# Designing a minibinder against a 2'-5' RNA ligase family protein

The target is a 2'-5' RNA ligase family protein from Bacteroidota. Its site is built from loops, strands and parts of helices, and mixes basic, polar and hydrophobic side chains.

Target sequence: MNDAPLILTLMLDDASQQYFNQLRTAHFPPERNYLDAHLTLFHNLPAHEAQIVKDIEFAAINQTTMQLQIKAVKSIGSGVAFDIECMQLKQLHNYLQQLWQPWLIPQDKQKLWPHITIQNKVTHDAAMLLKAQLENDFESFEATGTGLALFEYRGGPWEFVREFKFGT

Starting binder, 82 residues: LSPKMREFFETLLDLYERGDEDAALDQVANFHYANNDGDEDDEESSAVAAALGRLTSRDLRMLTEAVARGDDLAAVIEEIIQ

The predicted pose of the binder on its target:
Amino acid sequence: MNDAPLILTLMLDDASQQYFNQLRTAHFPPERNYLDAHLTLFHNLPAHEAQIVKDIEFAAINQTTMQLQIKAVKSIGSGVAFDIECMQLKQLHNYLQQLWQPWLIPQDKQKLWPHITIQNKVTHDAAMLLKAQLENDFESFEATGTGLALFEYRGGPWEFVREFKFGT
Amino acid sequence: LSPKMREFFETLLDLYERGDEDAALDQVANFHYANNDGDEDDEESSAVAAALGRLTSRDLRMLTEAVARGDDLAAVIEEIIQ
């Protein structure tokens, strides 16, 4: 099969999205930065399964907006990510993971660590420097998860397909 | 290697060979942090903890740096699992 796999992310409120995008633009190598900041839930969903979209629609309409705790800054080896805490997000991810078991690749079967990467593909020393800079004045804060977004993987860049707003 | 660790490394190599560097880097980070939050004492948690006991912070750094540089990831994995 030659169809591009689908990627599912959590949508953020506009202010939080803008905040993480600004950090990613500042700290991600520009030649290697194809994407806005994002919180990935699934990396490789089958494009041919119409049930995937139906399940996302059902999950989103029955989910209220989520409060995300931006808990800490973490090294990811060659970069930096924000550590996100949200029980509702982990519950939603686990629910979809159980529904989709026969279609998931091994990467998507692991326990979710919710995070938003703002830097990658740099030296370890650069990552540790940024981590220290951010930690110097860091206080945990909140963001809002507002829906789910679906993309196609295009060999580096992602192509937006559709958004699914949470219910109120 | 446990079946879970073999599957992790096979997935990582496949993502890297396909050129999906972002997914490969995310695979390493997620595997490390999802399984190190400190909750334990059931059979599944014990099996995950044992698998993680074979990866150190140095090993995870070596993997993420290898992906970021485009180095021979298979050679790095072989060094780690010896």
């Amino acid at each position: 099969m030659n169809d591009a796999p689908l990627i599912l992310t959590l949508m953020l409120d506009d202010a939080s999205q803008q905040y993480f995008n600004q950090l990613r633009t500042a700290h991600f190598p520009p030649e290697r930065n194809y994407l806005d900041a994002h919180l990935t839930l699934f990396h490789n969903l089958p494009a041919h399964e119409a049930q995937i979209v139906k399940d996302i629609e059902f999950a989103a309409i029955n989910q209220t907006t989520m409060q995300l705790q931006i808990k800490a800054v973490k090294s990811i080896g060659s970069g930096v990510a924000f550590d996100i805490e949200c029980m509702q997000l982990k519950q939603l991810h686990n629910y979809l993971q159980q529904l989709w078991q026969p279609w998931l690749i091994p990467q998507d079967k692991q326990k979710l660590w919710p995070h938003i990467t703002i830097q990658n593909k740099v030296t370890h020393d650069a990552a540790m420097l940024l981590k220290a800079q951010l930690e110097n004045d860091f206080e945990s804060f909140e963001a809002t998860g507002t829906g789910l977004a679906l993309f196609e993987y295009r060999g580096g860049p992602w192509e937006f397909v559709r958004e699914f707003k949470f219910g109120t | 290697l446990s079946p879970k660790m073999r599957e992790f490394f096979e997935t990582l190599l496949d993502l890297y060979e396909r050129g999906d560097e972002d997914a490969a880097l995310d695979q390493v980070a997620n595997f490390h942090y999802a399984n190190n939050d400190g909750d334990e004492d059931d059979e599944e948690s014990s099996a995950v903890a044992a698998a993680l006991g074979r990866l150190t912070s140095r090993d995870l750094r070596m993997l993420t740096e290898a992906v970021a540089r485009g180095d021979d990831l298979a050679a790095v994995i072989e060094e780690i699992i010896q």

Every structure and binding effect here is inferred by computation, and none is measured. The starting binder meets the site mainly through its second helix. Each design is compared with the parent sequence, meaning the best so far, and substitutions always refer to the binder.

1. Do Leu25 to Arg and Ala29 to Ile leave affinity intact? Prediction: No, it drops sharply. In the parent sequence, these second-helix residues rest against target Lys121 and Ile76 respectively, but the variant has no reliable placement. Arginine may repel the lysine, and isoleucine may crowd a space suited to alanine.

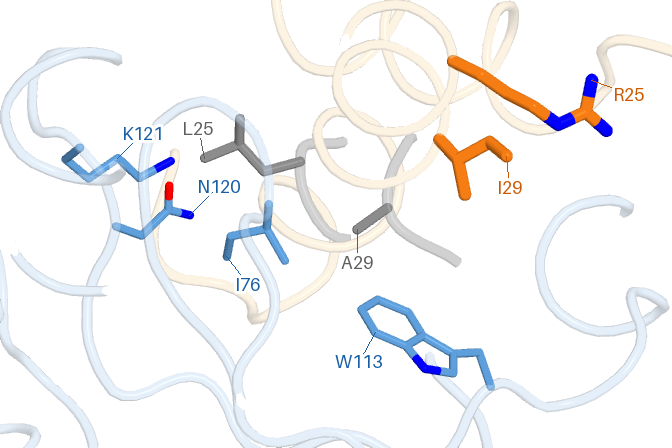
Leu25 to Arg and Ala29 to Ile near target Ile76 and Lys121, with old side chains gray, new ones orange and target residues blue. In every panel, a dashed line is a polar contact in that particular model; a bond that most other predictions lack is treated as absent in the text.

2. What consequence do Leu15 to Thr and Ala34 to Ile have for binding? Prediction: It becomes much weaker. Leu15, in the binder's first helix, grazes target Gln107, while Ala34, in its second, lies against target Lys111. No dependable complex emerges for the variant. Both replacements branch near the backbone, which could strain these helices.

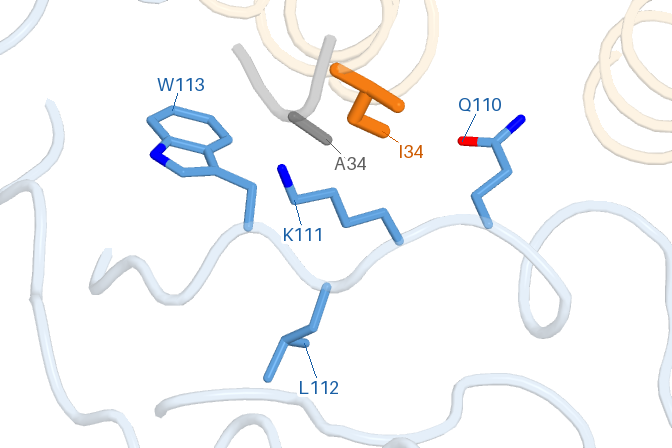
Ala34 to Ile near target Lys111 and Trp113.

3. How would you summarise the effect of Leu25 to Asp with Thr56 to Ser? Prediction: Enhanced binding. Where leucine only leans on target Lys121, aspartate forms a salt bridge, a plausible source of the gain. Loop position 56 makes no steady contact before or after. The binder also shifts: its Ala23 and Asp26 settle against target His43, and its Asp22 loses a bridge to target Lys121. Both substitutions enter the parent sequence.

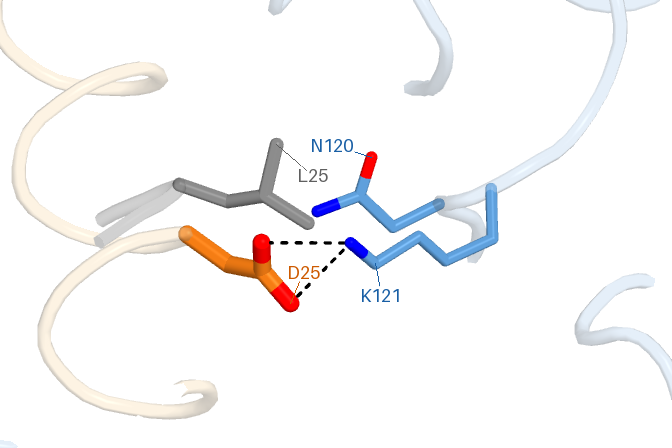
Leu25 to Asp beside target Asn120 and Lys121.

4. Is affinity preserved with Leu15 to Gln and Asp20 to Trp? Prediction: No, it drops. Gln15 hydrogen-bonds to target Gln107 where leucine makes a nonpolar contact. Trp20, in a binder loop, stays against target Tyr153, adds a backbone hydrogen bond to it and reaches target Pro5. However, binder Gln27 loses its hydrogen bonds to target Gln107 and Gln110, so losses elsewhere may outweigh the gains.

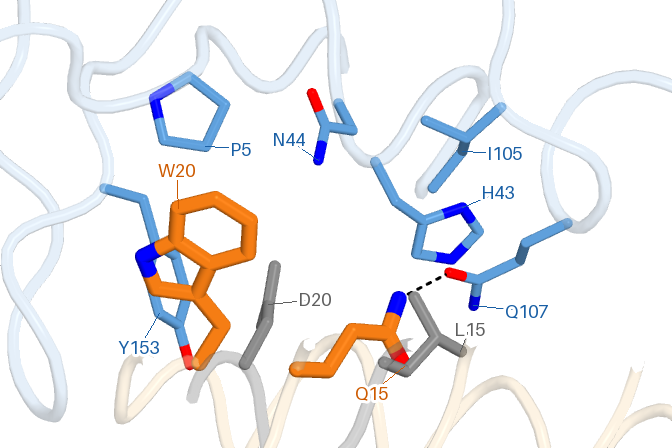
Leu15 to Gln and Asp20 to Trp with target Pro5, Gln107 and Tyr153.

5. What do Leu15 to Phe, Asp26 to Val and Leu55 to Met do to binding? Prediction: It weakens greatly. The variant cannot be placed with confidence. In the parent sequence, Leu15 touches target Gln107, loop residue Leu55 skims target Ser78, and second-helix Asp26 hydrogen-bonds to target His43 and His115. Valine's side chain cannot make those bonds, so it is the leading suspect.

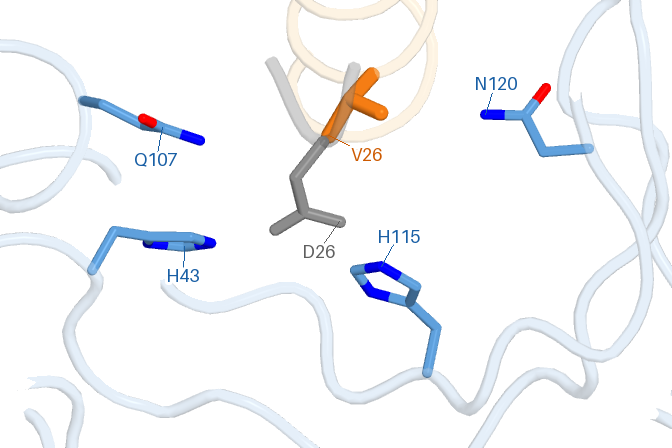
Asp26 to Val near target His43 and His115.

6. What is the net effect of Asp25 to Leu with Ser57 to Asn? Prediction: Greatly reduced binding. Leucine still touches target Lys121, but without a salt bridge. Ser57, in the binder's fourth helix, hydrogen-bonds to that same lysine, whereas asparagine makes no lasting contact, and the binder shifts. Taking both polar partners from the lysine probably explains the loss.

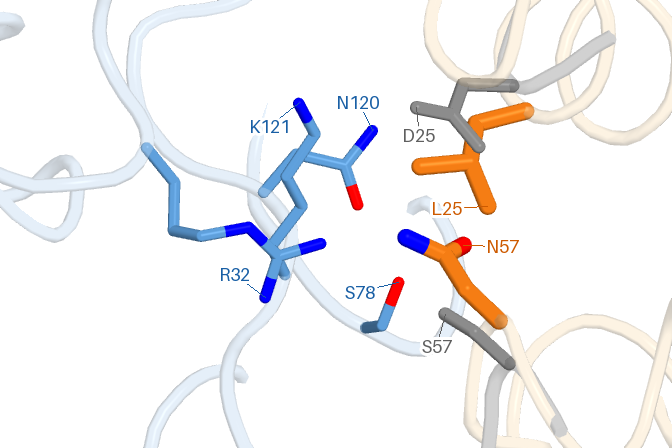
Asp25 to Leu and Ser57 to Asn near target Ser78 and Lys121.

7. Does affinity stay the same with Asp20 to Pro and Ala29 to Ile? Prediction: No, it falls steeply. The original residues contact target Tyr153 and Ile76 respectively, and the variant finds no convincing fit. Isoleucine at 29 also appears in design 1, which hints at crowding, although proline could equally distort the loop.

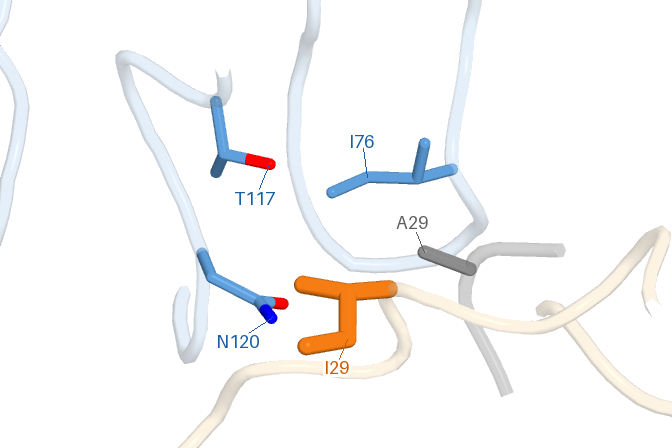
Ala29 to Ile, overlaid on the parent's pose, near target Ile76 and Asn120.

8. How does binding respond to Glu21 to Leu, Asp26 to Asn and Tyr33 to Gln? Prediction: It becomes far weaker. Along the second helix, Glu21 brushes target Tyr153, Asp26 bonds to the target histidines, and Tyr33 lies on target Lys74 and Trp113. The variant's placement is uncertain. Asparagine keeps aspartate's shape without its charge, so charge may matter at 26, though the other substitutions cloud that reading.

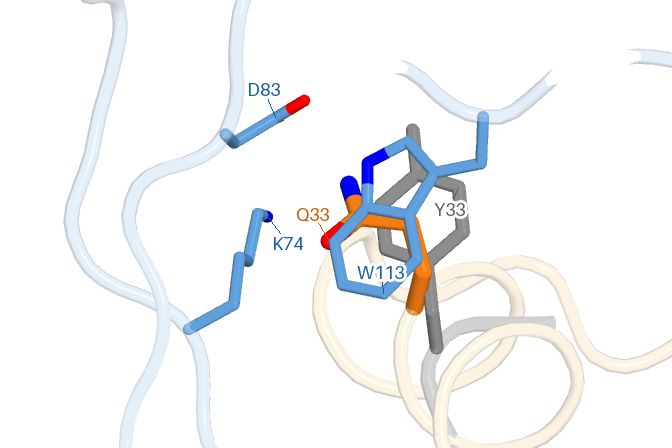
Tyr33 to Gln, overlaid on the parent's pose, near target Lys74 and Trp113.

9. How would you sum up Leu15 to Lys, Arg18 to Phe and Asp25 to Ser? Prediction: Much reduced binding. The first-helix residues Leu15 and Arg18 rest on target Gln107 and Ile105 in the parent sequence. No trustworthy complex shows what their replacements do, but serine cannot keep the salt bridge to target Lys121, which likely contributes.

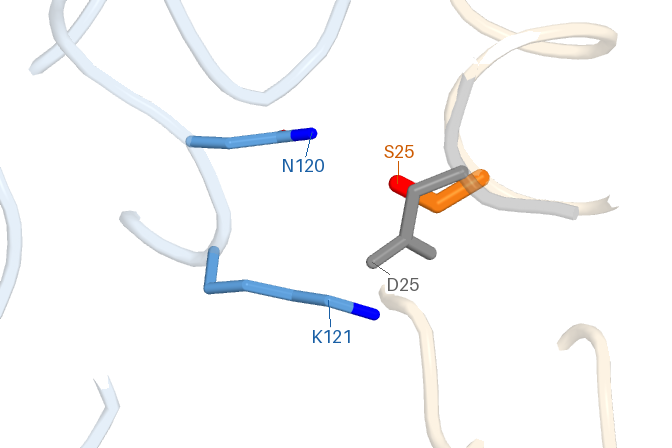
Asp25 to Ser, overlaid on the parent's pose, beside target Asn120 and Lys121.

10. Do Asp22 to Ala and Asp26 to Thr leave affinity intact? Prediction: No, it drops heavily. The second helix loses the acid touching target Tyr153 and the acid bonded to target His43 and His115, and no clear binding arrangement remains. Threonine's neutral hydroxyl is probably a poor stand-in for a carboxylate between those histidines.

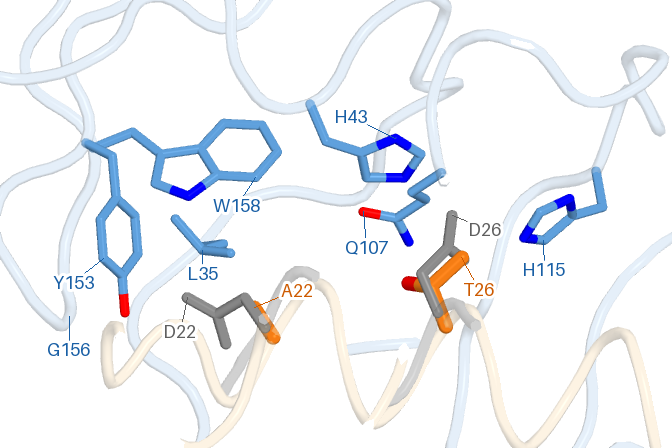
Asp22 to Ala and Asp26 to Thr, overlaid on the parent's pose, with target His43, His115 and Tyr153.

11. What consequence do Asp22 to Glu and His32 to Tyr have for binding? Prediction: It becomes stronger. Where Asp22 touches target Tyr153, the longer glutamate lies against target Leu35 and Trp158 and hydrogen-bonds to target His38. Farther along the second helix, Tyr32 keeps histidine's contacts with target Ile76 and Gly77 and adds target Ser75. Extra reach at either position could be responsible, and both substitutions are carried forward.

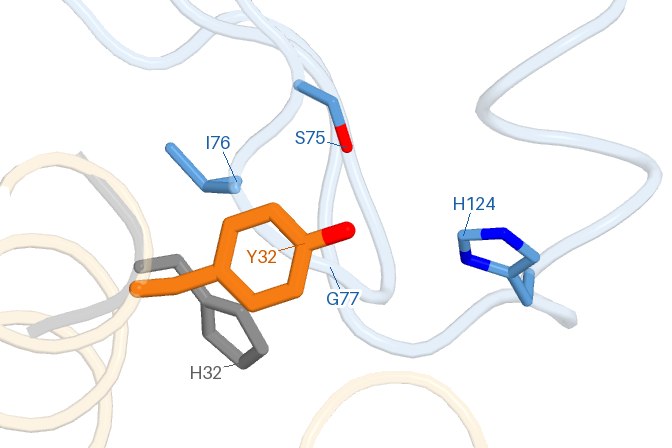
His32 to Tyr beside target Ser75, Ile76 and Gly77.

12. What is the overall effect of Asp20 to Pro with Ser57 to Asn? Prediction: Sharply reduced binding. In the parent sequence, Asp20 meets target Tyr153 and Ser57 bonds to target Lys121, but the variant has no assured position. Loop distortion or a lost hydrogen bond could explain this, echoing designs 7 and 6, though neither substitution is tested alone.

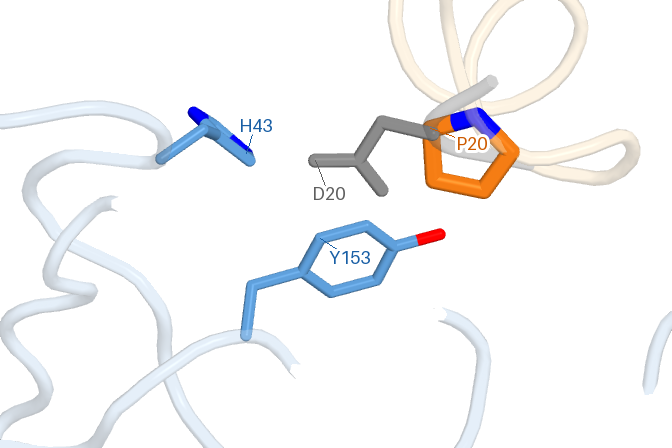
Asp20 to Pro near target His43 and Tyr153.

13. Is affinity unchanged by Tyr33 to Asn, Asp71 to Glu and Ile80 to Leu? Prediction: No, it increases. Asn33 keeps tyrosine's contact with target Trp113 but gives up target Lys74. Binder positions 71, in a loop, and 80, in the fifth helix, have no steady contact with the target before or after. The contacts do not explain this gain. All three substitutions join the parent sequence.

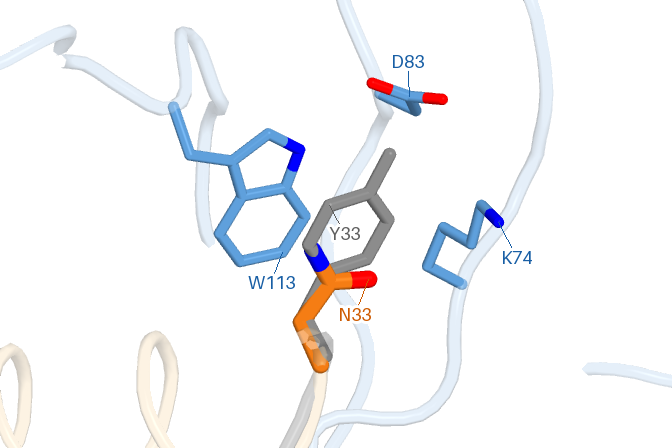
Tyr33 to Asn near target Lys74 and Trp113.

14. What happens to binding with Arg18 to Pro and Asp25 to Ser? Prediction: It weakens greatly. Arg18 only skims target Asn44 and Ile105, but proline could disrupt the first helix. Serine again removes a charge facing target Lys121. With no reliable complex for the variant, both explanations remain open.

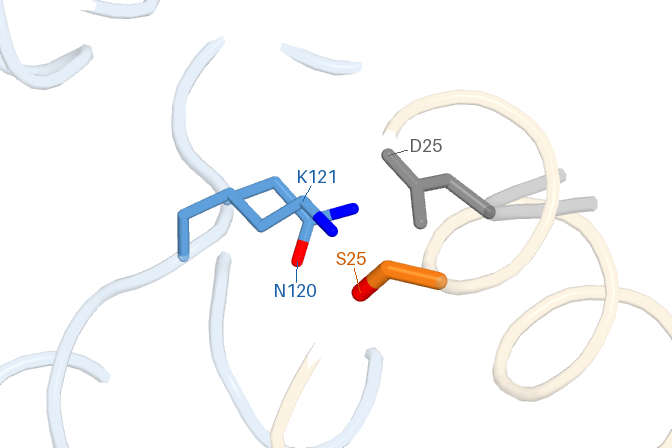
Asp25 to Ser, superimposed on the parent's pose, near target Asn120 and Lys121.

15. How would you summarise Asp20 to Asn with Ala29 to Pro? Prediction: Severely reduced binding. The parent's contacts with target Tyr153 and Ile76 give way to an uncertain arrangement. Proline lacks the backbone hydrogen that a helix needs, so at position 29 it may bend the binder's main contact surface.

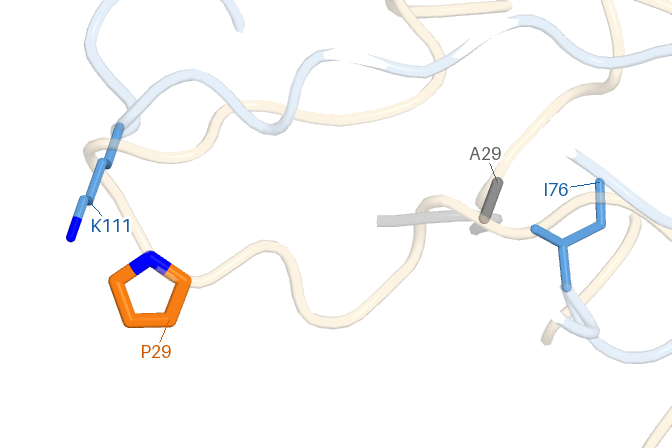
Ala29 to Pro with target Ile76 and Lys111.

16. Does affinity hold steady with Arg18 to Asn, Asp20 to Tyr and Asp25 to Lys? Prediction: No, it falls a long way. The variant has no well-defined fit. Lysine puts a positive charge where aspartate pairs with target Lys121, making repulsion plausible. Replacing Arg18, at the edge of the interface, or adding bulk beside target Tyr153 may also matter.

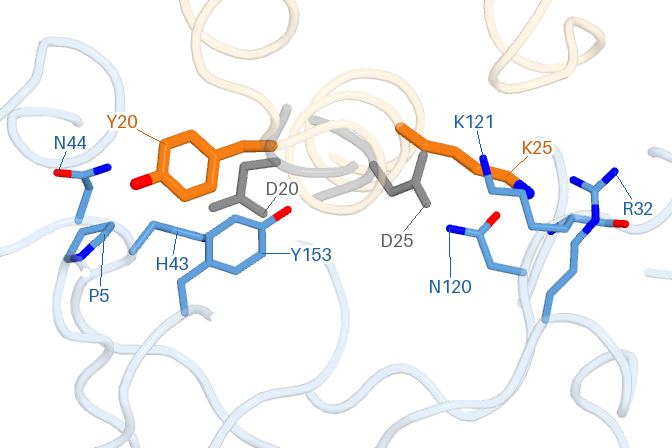
Asp20 to Tyr and Asp25 to Lys, overlaid on the parent's pose, near target Tyr153 and Lys121.

17. What do Glu21 to Gln and Ala23 to Gln mean for binding? Prediction: It becomes much weaker. Binder Glu21 now forms a salt bridge with target Lys121, while Ala23 nestles against target His43 and bonds through its backbone to target Gln107. The variant cannot be positioned reliably, perhaps because one substitution removes a charge and the other overfills a tight space.

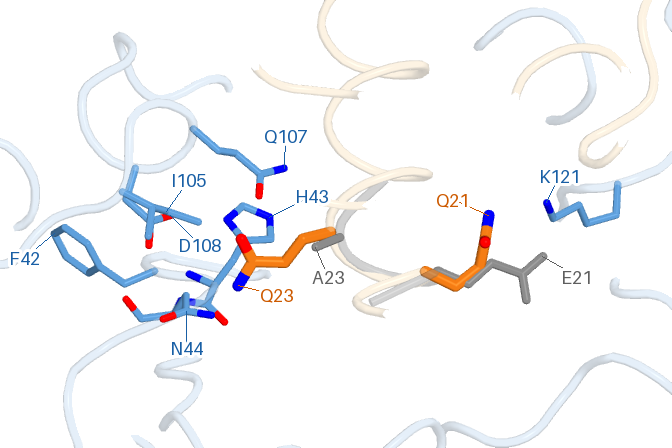
Glu21 to Gln and Ala23 to Gln with target His43, Gln107 and Lys121.

18. What is the net result of Leu15 to Gly and Asp25 to Gly? Prediction: Greatly reduced binding. Position 15 loses its contact with target Gln107, and position 25 its bridge to target Lys121. The binder shifts, also losing the salt bridge from its Glu21 and the hydrogen bonds from its Gln27. Glycine offers no side chain and may loosen both helices.

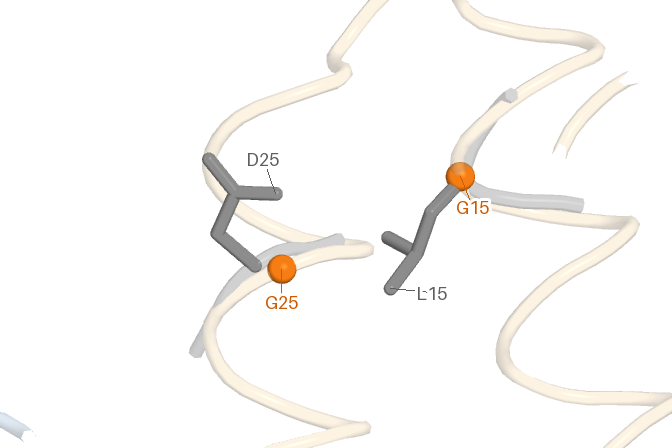
Leu15 to Gly and Asp25 to Gly, with the parent overlaid on the new pose and no target residue close enough to draw.

Design 13 is the best overall, with predicted binding far better than the start and a confidently modelled interface. It carries Asp22 to Glu, Leu25 to Asp, His32 to Tyr, Tyr33 to Asn, Thr56 to Ser, Asp71 to Glu and Ile80 to Leu.

Final sequence: LSPKMREFFETLLDLYERGDEEAADDQVANFYNANNDGDEDDEESSAVAAALGRLSSRDLRMLTEAVARGEDLAAVIEELIQ

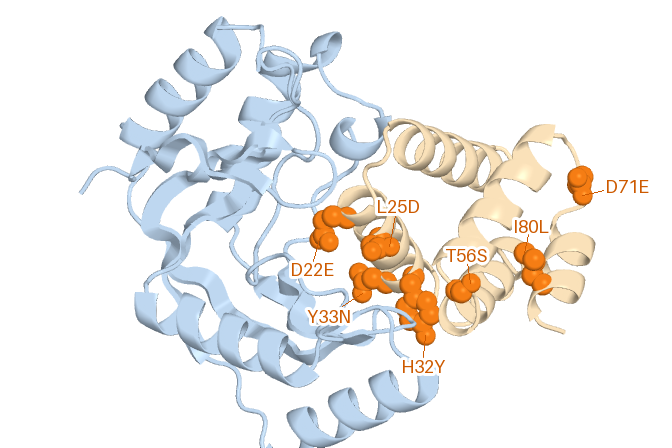
The whole final complex, with the target pale blue, the binder pale orange and side chains that differ from the start as orange spheres.

What, then, does this target want from a binder? Because the substitutions come in groups, any single preference is an inference, but the predictions favor a second helix with well-placed acids. Binder Glu21 and Asp25 pair with target Lys121, supported by binder Ser57. Binder Asp26 bonds to target His43 and His115, and binder Glu22 reaches target His38, Leu35 and Trp158.

Around these acids, the predictions favor small alanines at 23 and 29, against target His43 and Ile76, and tyrosine at 32 over target Ser75 to Gly77. Asparagine at 33 suffices beside target Trp113. They also favor keeping leucine at 15 and glutamine at 27 by target Gln107, and aspartate at 20 by target Tyr153. They weigh against neutral or positive residues at 25, losing the carboxylate at 26, bulk at 23 or 29, and introducing proline or glycine into the contacting helices or proline into the loop between them.